Swaps in a minibinder against an acyl-CoA thioesterase

The target is an acyl-CoA thioesterase from the Bacteroidota/Chlorobiota group.

Target sequence: MDISKFKHIDHIHVRNYEIDWQGIVHNGNYLLYFEIARVNYFKEIEMKIDERSISGSIRIVLVRNEIDYLNSASYDDRLKIYTRISSIKNSSFVCEGLMYNVGTNLPIAKNLAVHVWTDARTKKSIPVPNDFRRLVDKYEGGNAEILWPTIEV

Starting binder: RKPRILASAEFYDDDDDDRNYAFVVYLDSNGRLRLRATSYDGYDDDDFERALAEFKGVIDKAVNDYFFN

All structures and outcomes here are computer predictions, with no experimental confirmation.

1. Q: Is E49M+D60N+F67I predicted to improve binding? A: No, it makes predicted binding far worse than for the parent sequence, the best design so far. All three sit in the binder's helix: E49 lies near the like-charged target E35, D60 grazes target N27–N29, and F67 rests against target Y69–S72. The variant has no reliable placement. Losing the broad aromatic ring may matter, but no swap is isolated.

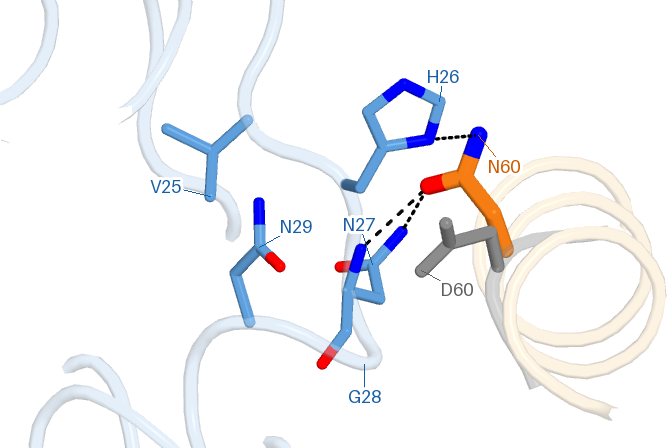
D60N near target V25–N29, with the old side chain gray, the new one orange and target residues blue. The close-ups each come from a single predicted structure, whose polar contacts are dashed; some don't hold up in repeat predictions, and the text doesn't count them.

2. Q: I'm worried L35I+G42Q+K56H might wreck binding. Should I be? A: Yes, predicted binding worsens greatly. L35, on the binder's third strand, nestles against target L31, I67 and Y69, while loop G42 and helical K56 only brush the target. The variant cannot be placed confidently. Isoleucine branches nearer the backbone and may fit poorly, though the other swaps could be responsible.

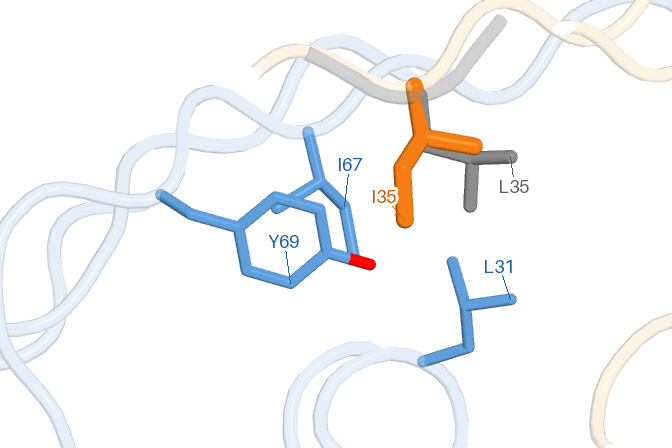
L35I by target L31, I67 and Y69, with the variant laid onto the earlier pose.

3. Q: Consider R36Y+A37Q+F67E. Does it raise, lower or preserve predicted binding? A: It lowers it sharply. On the binder's strand, R36 lies against target E66 and A37 makes a backbone hydrogen bond with target N65. No dependable pose remains. Removing a positive charge beside E66 and putting a negative one in place of the helix's F67 ring are both plausible costs.

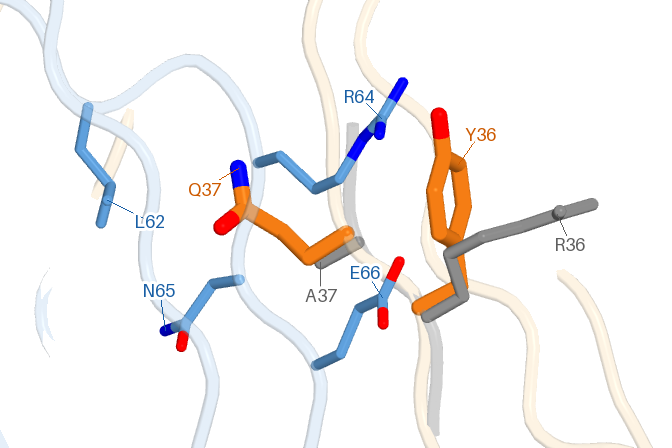
A37Q and R36Y near target L62, R64, N65 and E66.

4. Q: Does F48M+V63A improve binding in the model? A: No, it makes it much worse. In the binder's helix, F48 touches target L62 and N65, and V63 touches target N27 and Y69. The variant finds no convincing pose, perhaps because both swaps take away nonpolar bulk.

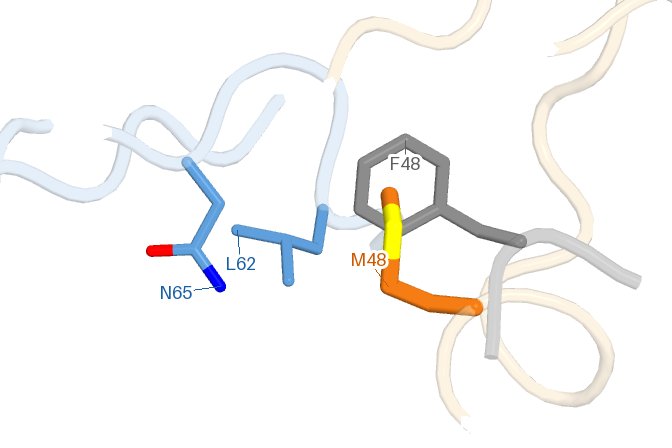
F48M beside target L62 and N65.

5. Q: Should I worry that I59P might harm binding? A: Yes, binding is predicted to fall steeply. Binder I59 only skims target L31 and Y69, yet the proline variant has no trustworthy placement. Proline lacks the backbone NH that a helix needs, so it probably distorts the binder's helix.

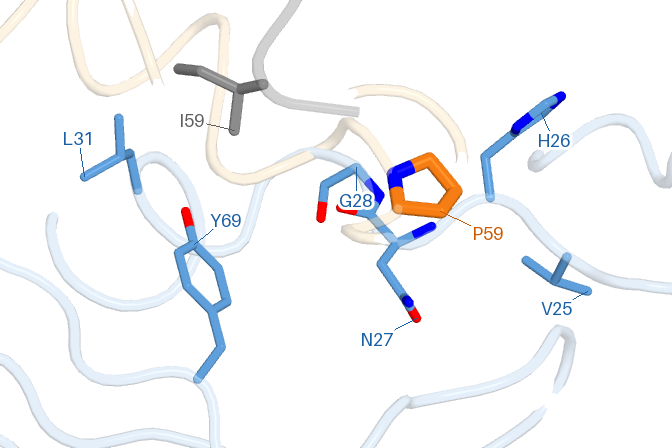
I59P near target V25–G28, L31 and Y69, with the variant laid onto the earlier pose.

6. Q: Consider L35M+D45K+D60L. Does predicted binding rise, fall or hold? A: It falls a long way, with no reliable pose. Flexible methionine may fill the strand's L35 site less snugly. The helix swaps also reverse a charge near target I60–L62 and remove one near target N27, so the cause is unresolved.

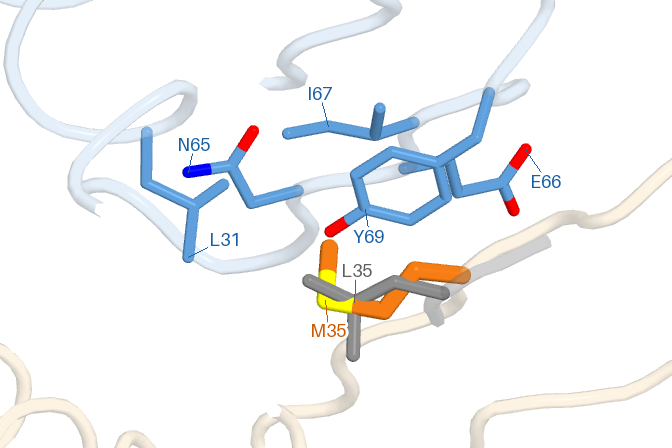
L35M by target L31, N65–I67 and Y69, with the variant laid onto the earlier pose.

7. Q: Is E49N expected to improve binding? A: No, it is roughly neutral, and the parent sequence stays. Asparagine removes the like-charge pairing between the binder's helix and target E35, which it now only grazes. That repulsion apparently costs little.

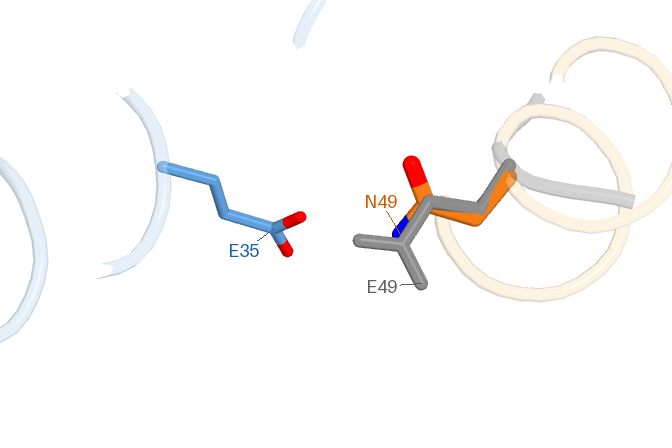
E49N beside target E35.

8. Q: Might L33I+I59L+F68A damage binding? A: No, it is predicted to enhance it, and this becomes the parent sequence. On the binder's strand, I33 keeps the backbone hydrogen bond with target Y69 but loses the packing there. In the helix, L59 now leans on target N27, while A68 gives up the contact with target S72. The pose shifts, bringing binder L52 against target G28 and binder D41 into a salt bridge with target K123. Leucine favors helices and isoleucine strands, which may help, but the credit is shared.

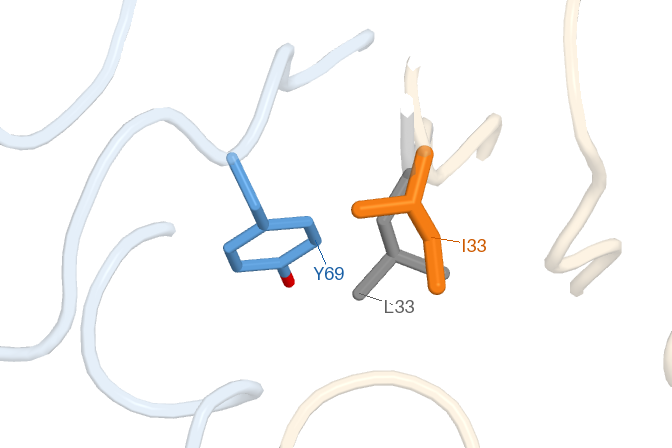
L33I beside target Y69.

9. Q: Consider S39R+Y43F. Does it raise, lower or preserve predicted binding? A: It preserves it, and neither swap is kept. The binder's R39 retains the strand's backbone bond with target V63 and adds packing there. In the loop, F43 trades contact with target L62 for V61, V63, T118 and a backbone hydrogen bond to target R59. Losses elsewhere, including the salt bridge to target K123, may cancel these gains.

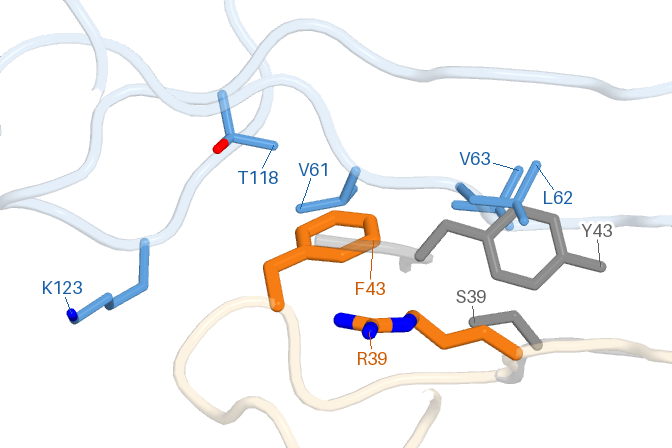
Y43F and S39R near target V61–V63, T118 and K123, with the old binder laid onto the new pose.

10. Q: Is A37I+D45E predicted to improve binding? A: Yes, and both swaps carry forward. The binder's I37 keeps its backbone bond with target N65 and now reaches target L31, while helix position 45 has no lasting contact before or after. The added nonpolar packing is the likelier explanation, though it is not tested alone. The salt bridge to target K123 disappears, so it seems dispensable.

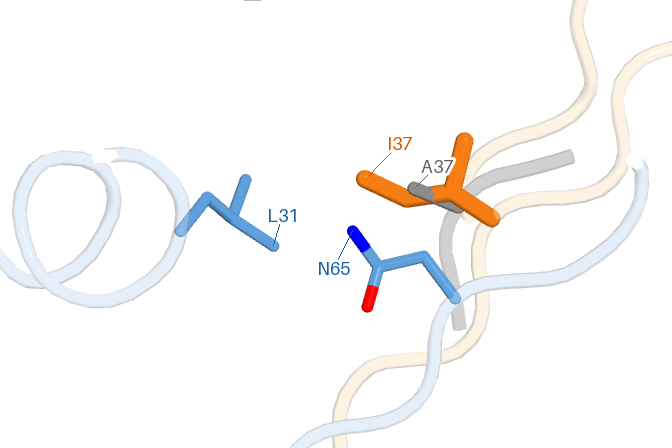
A37I beside target L31 and N65.

11. Q: I'm worried about R34T. Should I be? A: No, it seems to leave predicted binding alone, and the parent sequence stays. On the binder's strand, arginine's packing and salt bridge with target D68 give way to a threonine hydrogen bond. A neutral polar partner apparently suffices here.

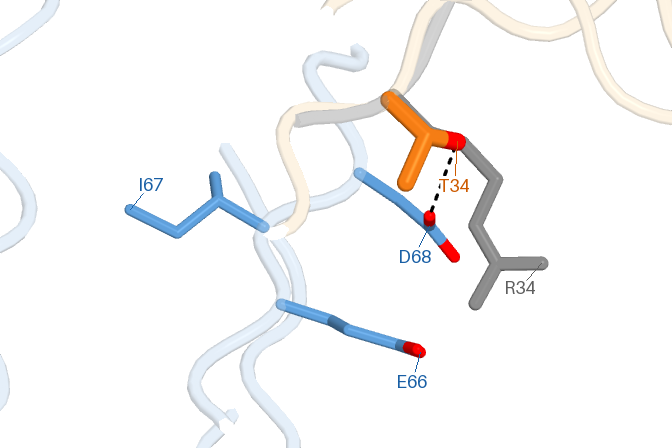
R34T beside target E66, I67 and D68.

12. Q: Consider R34L+L35A. What happens to predicted binding? A: It drops heavily, and no confident placement is found. On the binder's strand, L34 cannot offer target D68 a polar side chain, and A35 is probably too short to cover target L31 and Y69 as leucine does. Either loss could be responsible.

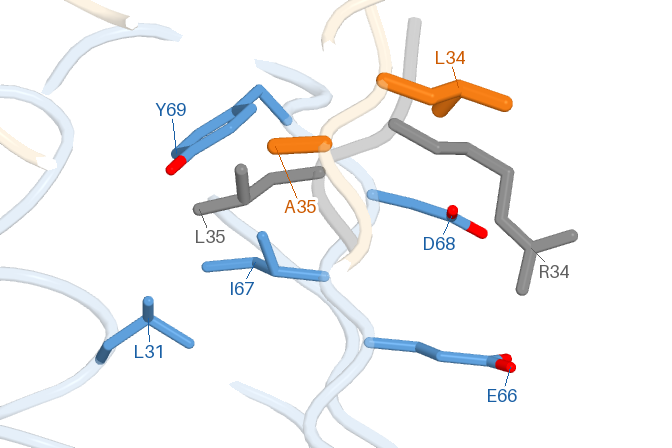
L35A and R34L near target L31 and E66–Y69.

13. Q: Does R32I improve predicted binding? A: Yes, and it joins the parent sequence. By this stage the binder's R32 has no stable target contact, whereas isoleucine settles against target D68 and L70. A compact, strand-favoring nonpolar residue seems to suit this spot better than a long, mobile one.

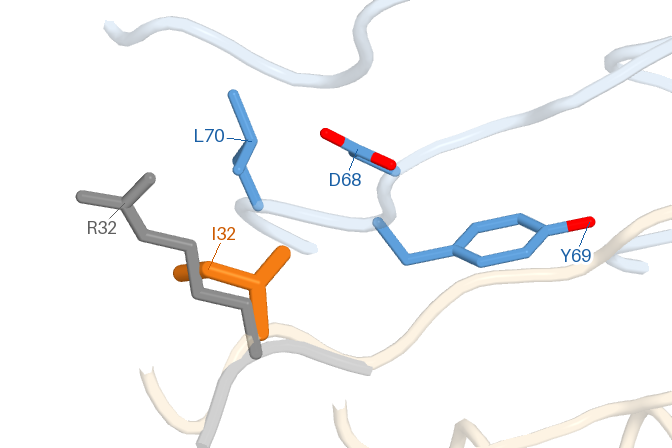
R32I beside target D68, Y69 and L70.

14. Q: Could R36Y hurt binding? A: Yes, predicted binding becomes far worse. The binder's tyrosine still lies against target R64 and E66, but arginine's salt bridge with E66 is gone. That bridge probably outweighs arginine's like-charge proximity to R64, and a new hydrogen bond from binder N64 to target D20 does not compensate.

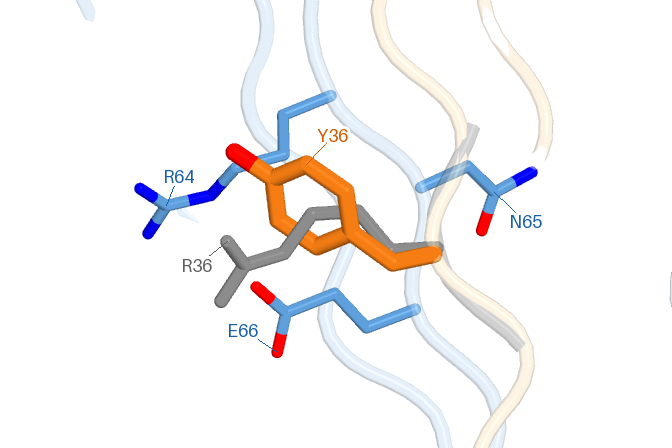
R36Y beside target R64, N65 and E66.

15. Q: Consider R34K+Y43A+V58E. Does it raise, lower or preserve predicted binding? A: It raises it, giving a new parent sequence. On the binder's strand, K34 keeps the salt bridge with target D68 and adds packing. Loop position 43 goes from brushing target V61 to brushing R59, and helix position 58 stays clear of the target. Binder S39 gains a hydrogen bond to the backbone of target L62. Lysine may fit D68 more closely, but the swaps cannot be separated.

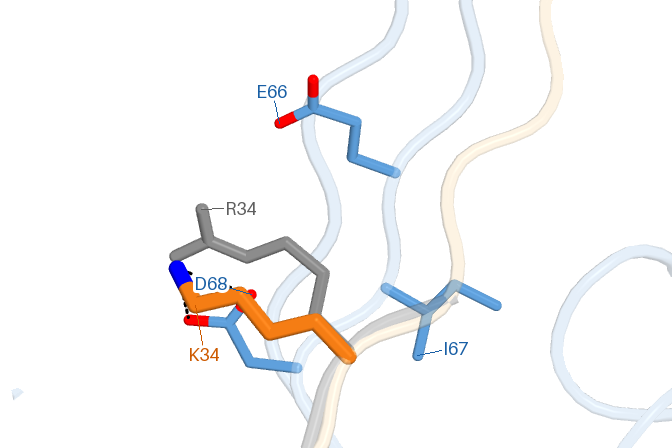
R34K beside target E66, I67 and D68.

16. Q: Is R36M+F48Y+V63A expected to improve binding? A: No, it makes predicted binding much worse. The binder's M36 keeps the packing on target R64 and E66 but loses the salt bridge, echoing R36Y. In the helix, A63 still touches target N27 but no longer Y69, and position 48 only grazes target L31 either way. The lost bridge and the shortened side chain may both contribute.

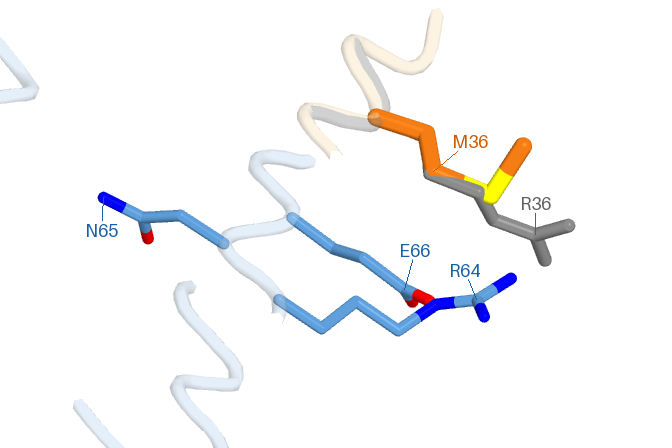
R36M beside target R64, N65 and E66.

17. Q: Should I be concerned about D18E+K56E+Y66H? A: No, predicted binding is about the same, and the parent sequence stays. The binder's loop position 18 and helix position 66 have no steady contact in either version. Helical E56 rests on target H26 just as K56 does, suggesting that this contact depends little on charge.

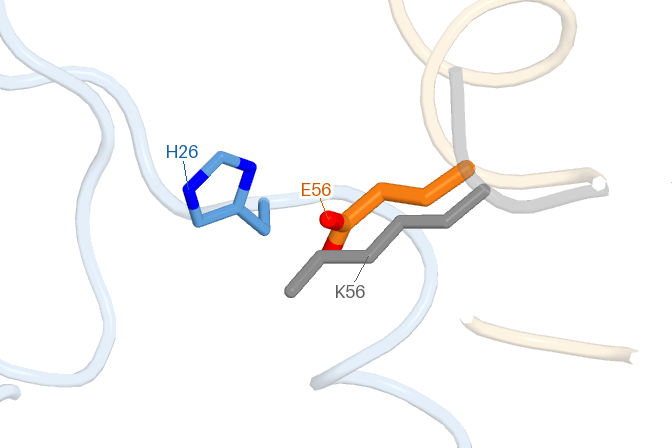
K56E beside target H26.

The best design is variant 15, predicted to bind far better than the start, with a confidently modelled interface. It carries R32I+L33I+R34K+A37I+Y43A+D45E+V58E+I59L+F68A.

Final binder: RKPRILASAEFYDDDDDDRNYAFVVYLDSNGIIKLRITSYDGADEDDFERALAEFKGELDKAVNDYFAN

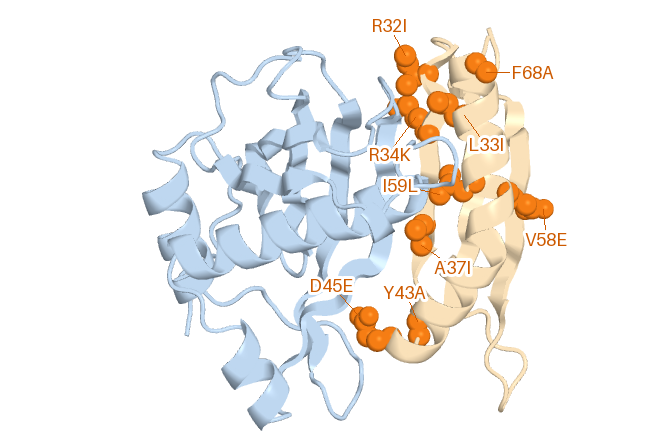
The final complex, with the target pale blue, the binder pale orange and side chains that differ from the start as orange spheres.

The predictions favor a binder strand whose positions 33, 35, 37 and 39 pair through the backbone with target Y69, I67, N65 and V63. Along it, they favor isoleucine at 32 near target D68, and nonpolar L35 and I37 against target L31. Position 34 suits a positive or hydrogen-bonding partner for target D68, and position 36 suits arginine, which bridges to target E66.

In the modelled binder helix, L52, L59, V63 and F67 provide nonpolar cover for target L31, N27 and Y69–N71, while polar D60 and N64 hydrogen-bond to target N27. Charge at binder 49 and 56 appears to matter little.

The clearest things to avoid are proline at 59 and losing the positive charge at 36. Replacing L35 or F67, or shrinking V63, also accompanies large predicted losses, although only ever alongside other swaps.